Nanobody variants against the BTB/POZ protein At4g08455

The target is the BTB/POZ domain-containing protein At4g08455 from Arabidopsis thaliana.

Target sequence: MRCISCREEYLPRNAGTCKECYVEAGETEEELKREIDDLKAKVAFLRLSSSLDHGTSSTSRSFTDVVLIASEDNAGSPPIPAHKSVLVSRSPVFKAMLENEMEESLSGTIKISDVSYDALRTFVYYLYTAEACLDEQMACDLLVMSEKYQVKHLKSYCERFLVTKLSPDNSLMTYAFAHQHNAKHVLDAALSQIVENMDKLTKREEYMELVEKDPRLIVEIYEAYLSKQVNTAAGGTSTSKTS

Starting nanobody, numbered sequentially rather than by an antibody scheme: EVQLVESGGGLVQPGGSLRLSCAASRFTFSRYAMYWVRQAPGKGLEWVSEISNDGSYTKYPDSVKGRFTISRDNAKNTLYLQMNSLRPEDTAVYYCAAGSYQPFPSGTKQYMDHRGQGTLVTVSS

Backbone model:
């Protein structure tokens, strides 16, 4: 038997691929792994996590020039010190706010209402490190913030997390949330989940509330459902396993 | 960057009428259900009215049902509250608000992504 790549004879355990081409594919994989490791090292070098005082409390030399304050009732949340240069480089919205002679630029204080201290702190940490520890609520909070401050990288990260957390129980509200916040990836994933569980979900109270409160979303769901039925029938695969 | 600006409040006699307006800017107004809420002196926020994003669905608590009418004009990015047969107990600061859907309810502040500065309505002889 001859390899389809190099035409050398080989044992038929690897159909169509000789030992040398198999080894060459393994060498290519190792080159890609090395490139990934090099990129990880570059990211670690570029990361600004040491610019925040995250455990070196006695030797702070932060040079911060702005503070962010989470407003939740007169909370007493601690201010979050930051660098204008980092905020501006990561967010066009902070760039407009801080490079113009606006109140925030002059006072050195940015007040952000309707956000928890934990969400704001996680958001700022992400601007420095490209990392965030997410749970379901944090991903929603950070997605809203990433849309507000136009931090596309974080929005994509939150969307990927929310897709992994989709279930039939949360698919309708996740769809409505994603539609409201222009989160296309989550929107498409939630819509697929809804369409595949349509017979159960159309009986839920949340579905009836959406019919009344946001009928355009229902039209979109129904159109997607009808399109799937046509494509399934056109595909020639029977789905006659219903009762 | 989102702005909601209420107007149209003032002093009115019992039995009178007022029309409140809320001008919205810098967000996609037509994607949000809108609300009127009010806060009487020394009291918490009270929900007053809700309207769906296209205006086809409205809801009111019993305290104002039949007297208040919420409406919206999505072409003008404006929310309205028509208040008729006003009573002294309707005296409050009135706010318009936009809310978000919640995929994972946690039991805290969930309808108030955006809120205006408020407009004072005083019902007094």

All structures and binding outcomes here are computed predictions, and none has been measured in an experiment.

The first variant is p.Tyr101Ile + p.Gln102Met + p.Met112Trp, all in the binder's CDR3 loop. Tyr101 lies against target Ala176, Phe177, Gln180 and Leu210, hydrogen bonding to Asp214 and, through its backbone, to Gln180. Gln102 only grazes target Gln137 and Met173, as Met112 does target Asp114. Incorporating these substitutions is predicted to reduce affinity, so the starting design remains the baseline. The variant cannot be placed reliably on the target. Losing the tyrosine's ring and hydroxyl is a plausible cause, but the three changes cannot be separated.

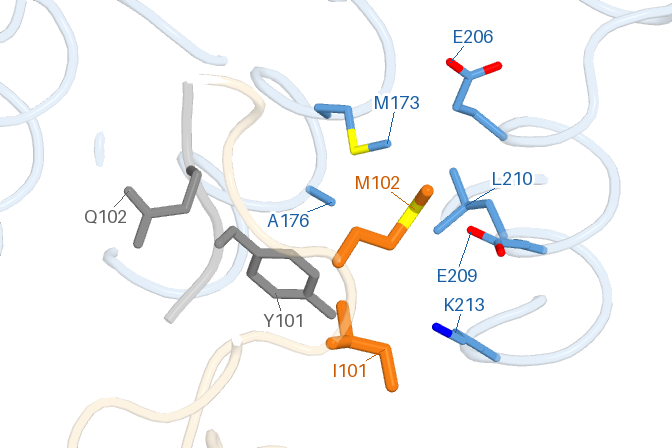
Positions of p.Tyr101Ile + p.Gln102Met with target Met173, Ala176, Leu210 and Lys213, the old binder overlaid on the new pose (old side chains gray, new orange, target residues blue). Only one of the repeated predictions is pictured each time, with dashes for its possible hydrogen bonds; the text follows the consensus of the predictions, so the two can differ.

In CDR1, p.Arg31Ser + p.Tyr32His replaces an arginine that brushes target His179, Gln180 and Asn182 and a tyrosine that rests on Gln180. The pair seems to hurt predicted binding and is dropped. The modelled placement is too uncertain for contacts to explain why.

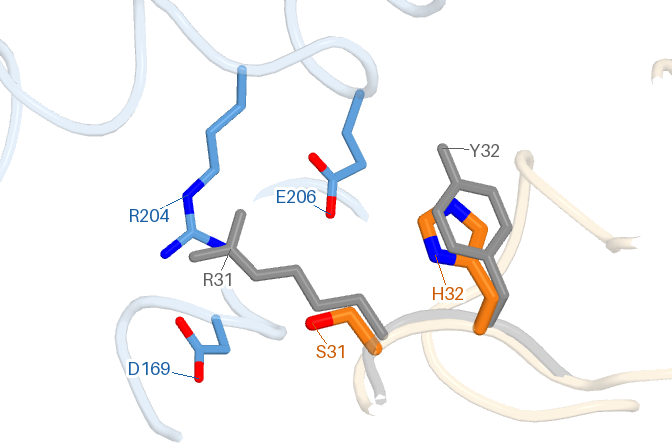
Overlay of p.Arg31Ser + p.Tyr32His in the new pose, with target Asp169, Arg204 and Glu206.

The variant p.Arg31Lys + p.Met112Phe + p.His114Tyr changes the same arginine and two CDR3 residues. Met112 skims target Asp114, while binder His114 has no stable partner. Affinity is estimated to be far higher than the baseline's, and this variant becomes the baseline. Lys31 hydrogen bonds to target Asn182 and the backbone of His179, Tyr114 lies against target Lys148, and Phe112 remains peripheral. Binder Asp113 gains hydrogen bonds to target Lys148 and His181, and the backbone of binder Arg115 bonds to target Asp114. Better anchoring of both loops probably explains the gain, though no single substitution can take the credit.

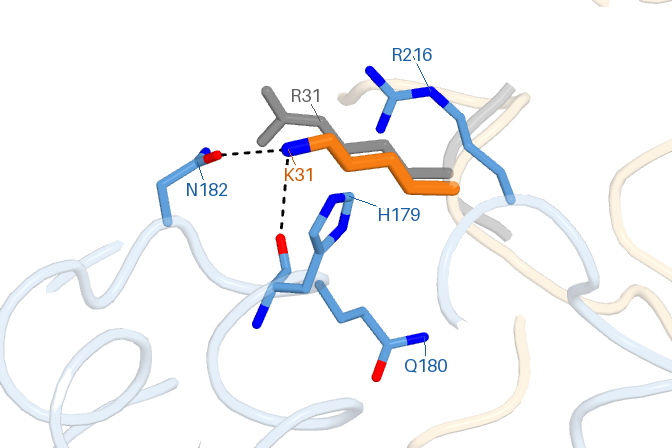
The p.Arg31Lys site with target His179, Gln180, Asn182 and Arg216.

Next, p.Lys31Arg + p.Phe104Tyr replaces that hydrogen-bonding lysine and a CDR3 phenylalanine that contacts target Glu136, Cys140, Leu162, Lys165 and Asn170. The combination is predicted to disfavor binding and is not kept. The binder sits differently, with Arg31 lacking a steady contact. Tyr104 meets target Gln137, Cys140 and Phe177 and hydrogen bonds to Asp141. The lost lysine bonds, the relocated ring or both may be responsible.

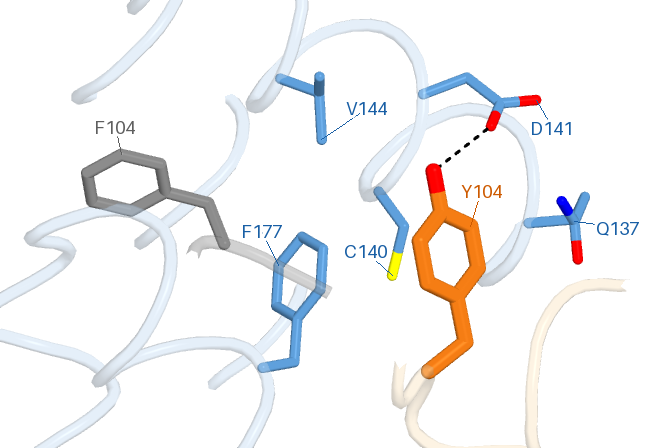
Overlay of p.Phe104Tyr in the new pose, with target Gln137, Cys140, Asp141 and Phe177.

With p.Gln102Leu, a hydrophobic side chain replaces the glutamine that grazes target Gln137 and Met173. Incorporating it is expected to reduce affinity, and the baseline stands. Leu102 keeps only the faint Met173 contact. Some contacts form elsewhere, but binder Tyr57 leaves target Lys213 and binder Asp113 loses its backbone bond to target Lys148. A wholly nonpolar side chain may be a poor match for this partly polar surface.

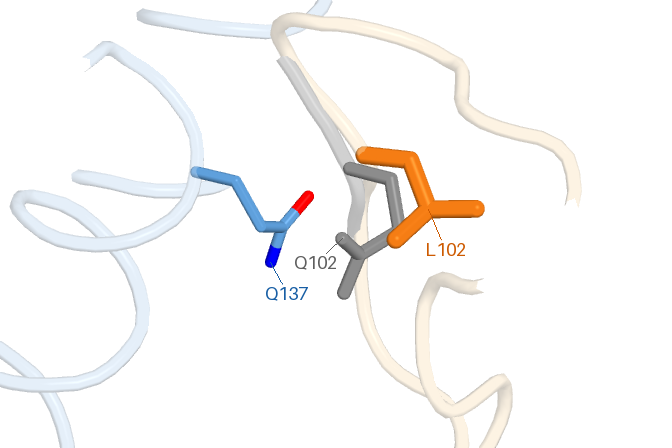
The p.Gln102Leu site with target Gln137.

The substitution p.Tyr101Trp enlarges the ring that sits among target Ala176, Phe177, Gln180 and Leu210 and bonds to Asp214. It seems to hurt modelled binding, so tyrosine stays. In an altered pose, Trp101 touches target Ala176, Leu210, Lys213 and Leu217 and retains the backbone bond to Gln180. However, it leaves Phe177 and bonds to Glu209 instead of Asp214. The site appears to suit the size of tyrosine and the position of its hydroxyl.

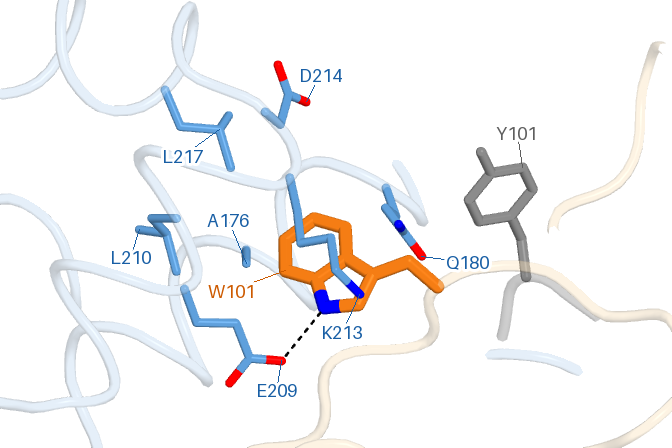
Overlay of p.Tyr101Trp in the new pose, with target Ala176, Gln180, Glu209, Leu210 and Asp214.

In CDR2, p.Ser52Gln lengthens a small residue that lies against target Lys213. This variant's affinity is estimated to be far lower than the baseline's, and it is set aside. No dependable pose emerges. Binder Glu50 forms a salt bridge with the same lysine, so one possibility is that glutamine crowds a closely fitted spot.

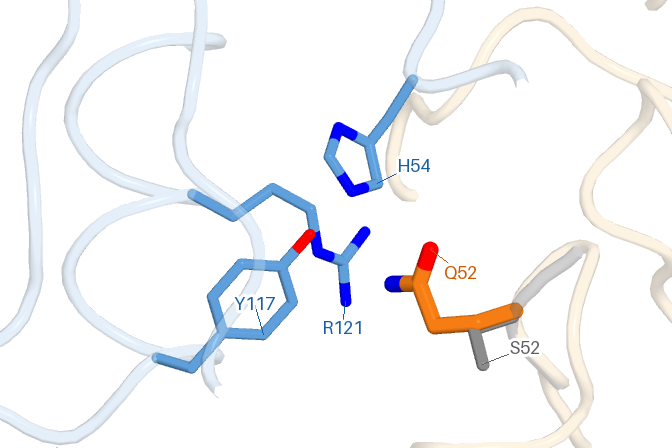
Overlay of p.Ser52Gln in the new pose, with target His54, Tyr117 and Arg121.

Beside it, p.Asn53Gln extends an asparagine that touches and hydrogen bonds to target Asp214 and shares a backbone-to-backbone bond with Lys213. This substitution is predicted to favor binding and joins the baseline. Gln53 keeps the Asp214 interactions but gives up the backbone bond. Meanwhile, binder Lys31 gains packing and a backbone bond with target Gln180, and binder Tyr32 bonds to target His181. The longer amide may hold Asp214 while letting CDR1 settle closer.

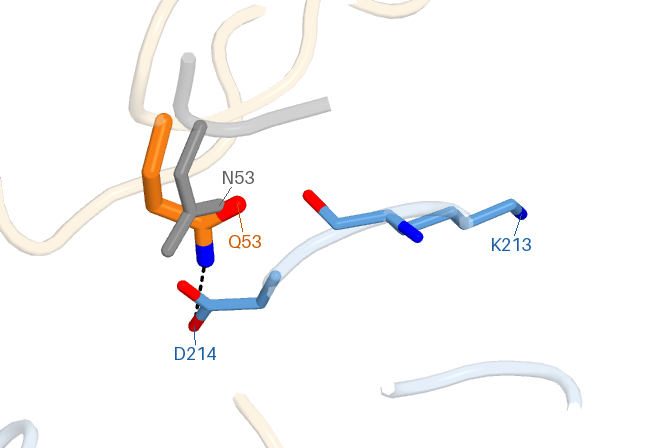
The p.Asn53Gln site with target Lys213 and Asp214.

Back in CDR3, p.Gln102Thr shortens the residue that lightly touches target Gln137 and Met173. Incorporating it is predicted to leave affinity about the same, so the baseline is unchanged. Thr102 just brushes Met173. Binder Arg115 gains a salt bridge with target Asp73, perhaps offsetting losses that include the bond from binder Tyr32 to target His181. Threonine and leucine both lose the Gln137 contact, so threonine's polarity or smaller size may be why it is better tolerated.

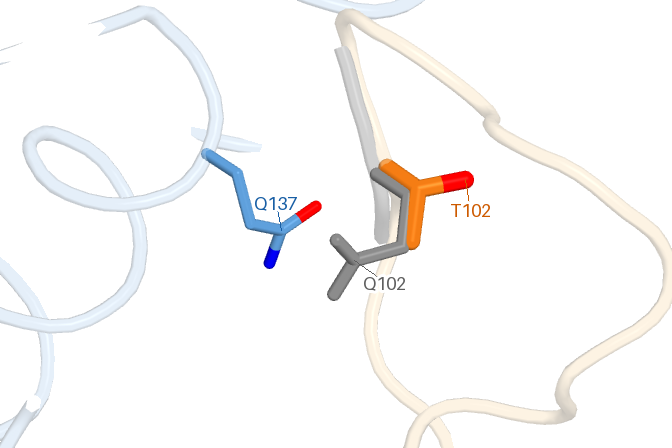
The p.Gln102Thr site with target Gln137.

The substitution p.Gly99Asp adds an acidic side chain where the CDR3 backbone hydrogen bonds to target Gln180. It seems to hurt predicted binding severely and is discarded. Without a trustworthy pose the reason is uncertain, but the loop may need glycine's small size or backbone freedom to approach the target helix.

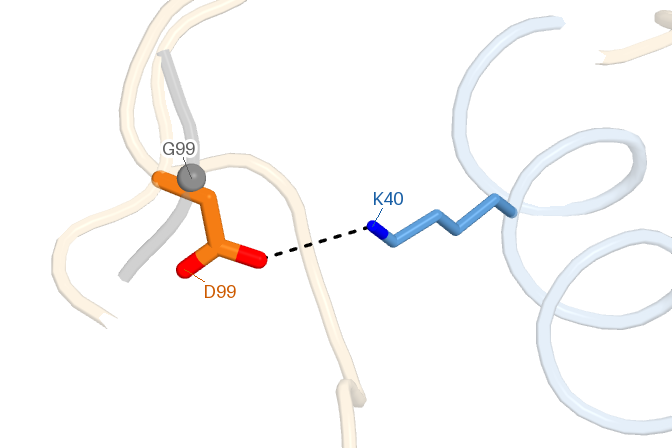
Overlay of p.Gly99Asp in the new pose, with target Lys40.

With p.Gln102Arg, a long, positive side chain replaces the glutamine loosely touching target Gln137 and Met173. Affinity is estimated to be higher than the baseline's, and the substitution is carried forward. Arg102 lies along target Cys140 and Phe177 and forms a salt bridge with Asp141, although binder Lys31 loses its packing against target His179. Reach and charge together probably explain the gain, since glutamine, leucine and threonine do not engage this acid.

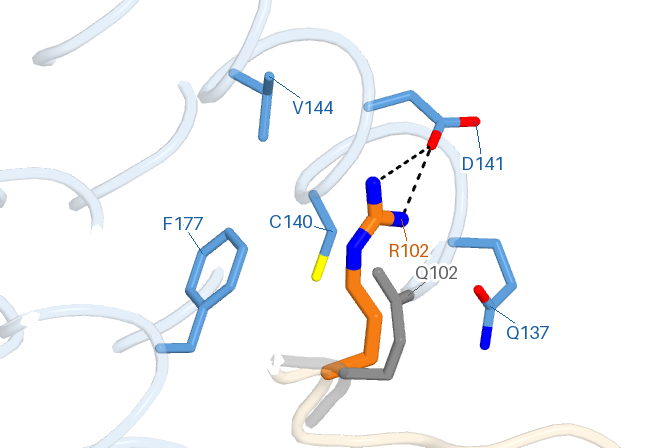
The p.Gln102Arg site with target Gln137, Cys140, Asp141, Val144 and Phe177.

Further along CDR3, p.Ser106Tyr replaces a serine that has no lasting contact with the target. The substitution is computed to strongly disfavor binding, and serine stays. The variant has no reliable placement, and the contacts do not explain the loss. A bulky ring might disturb the shape of the loop.

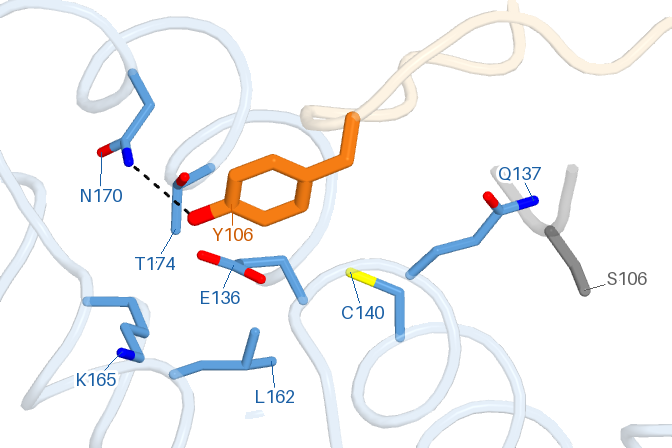
Overlay of p.Ser106Tyr in the new pose, with target Glu136, Cys140, Lys165 and Asn170.

The substitution p.Asp113His removes a CDR3 acid that rests against target Val144 and His181, hydrogen bonding to His181 and, through its backbone, to Lys148. Incorporating it is expected to reduce affinity, so it is not adopted. His113 preserves the packing but loses the hydrogen bonds. Binder Arg102 and Tyr114 also lose packing, and binder Glu1 approaches the like-charged target Glu104. New contacts from binder Gln3 and Tyr32 apparently do not compensate, suggesting that aspartate's bonds help position the loop.

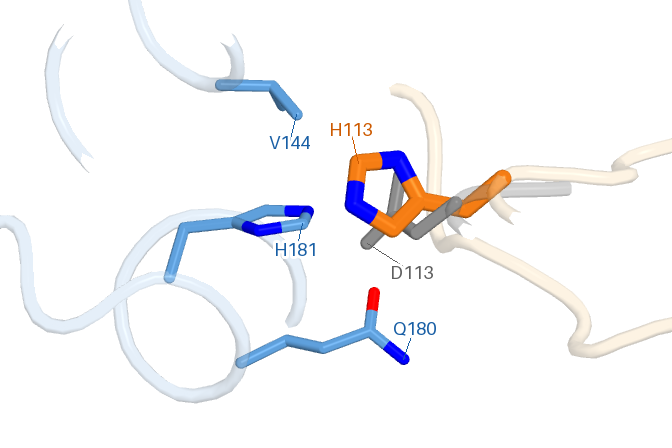
The p.Asp113His site with target Val144, Gln180 and His181.

The variant p.Ser52Asp + p.Phe104Arg + p.Asp113Tyr changes the serine beside target Lys213, the phenylalanine against target Glu136, Cys140 and Asn170, and the aspartate bonded to target Lys148 and His181. Together these seem to hurt predicted binding greatly, and the baseline holds. No convincing pose is found. Each substitution alters the size and charge of an interface residue, so any of them could contribute.

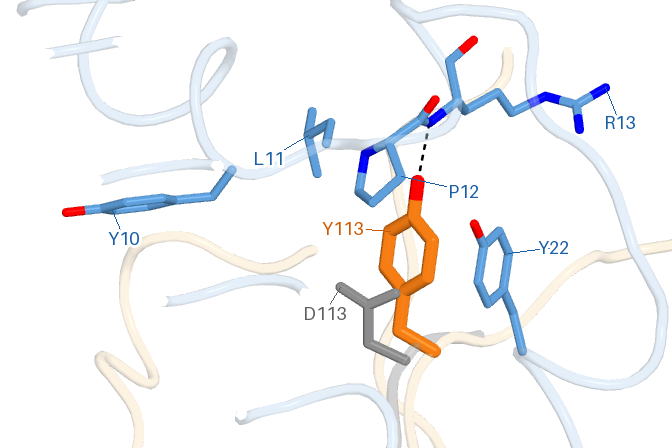
Overlay of p.Asp113Tyr in the new pose, with target Tyr10, Leu11, Pro12, Arg13 and Tyr22.

The best design overall carries p.Arg31Lys + p.Asn53Gln + p.Gln102Arg + p.Met112Phe + p.His114Tyr. It is predicted to bind far better than the start, with a confidently modelled interface.

Final sequence: EVQLVESGGGLVQPGGSLRLSCAASRFTFSKYAMYWVRQAPGKGLEWVSEISQDGSYTKYPDSVKGRFTISRDNAKNTLYLQMNSLRPEDTAVYYCAAGSYRPFPSGTKQYFDYRGQGTLVTVSS

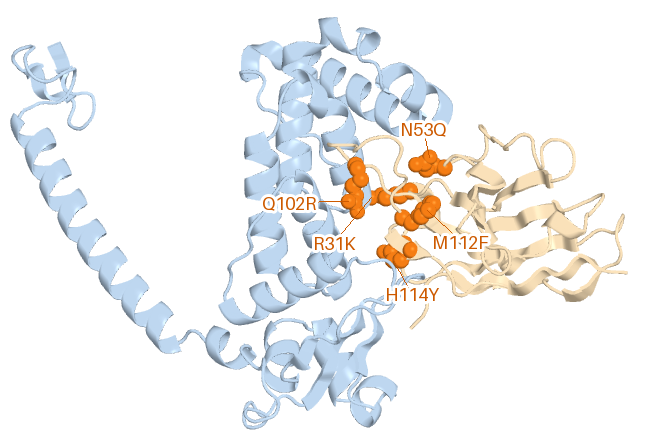
The final complex, with the target pale blue, the binder pale orange and side chains that differ from the start as orange spheres.

Against this target, the predictions favor a CDR3 that combines close packing with well-placed polar groups. Binder position 101 suits tyrosine, which fits against target Phe177 and Leu210 while bonding to Asp214. Position 102 suits arginine, which reaches target Asp141, and binder Pro103 and Phe104 supply nonpolar packing around target Cys140. Aspartate at 113 holds target Lys148 and His181. In CDR2, glutamine is preferred to asparagine at 53, while binder Glu50, Ser52 and Tyr57 surround target Lys213. Binder Lys31, which bonds to target His179, Gln180 and Asn182, is favored as part of a set with Phe112 and Tyr114.

The predictions argue against the larger side chains tried at binder Ser52, Gly99 and Ser106, even though Ser106 has no steady target contact. They also disfavor tryptophan at 101, leucine at 102 and histidine at 113. Replacements of binder Tyr32 and Phe104 appear only in combinations with weaker predicted binding, so keeping those aromatic residues is the cautious choice.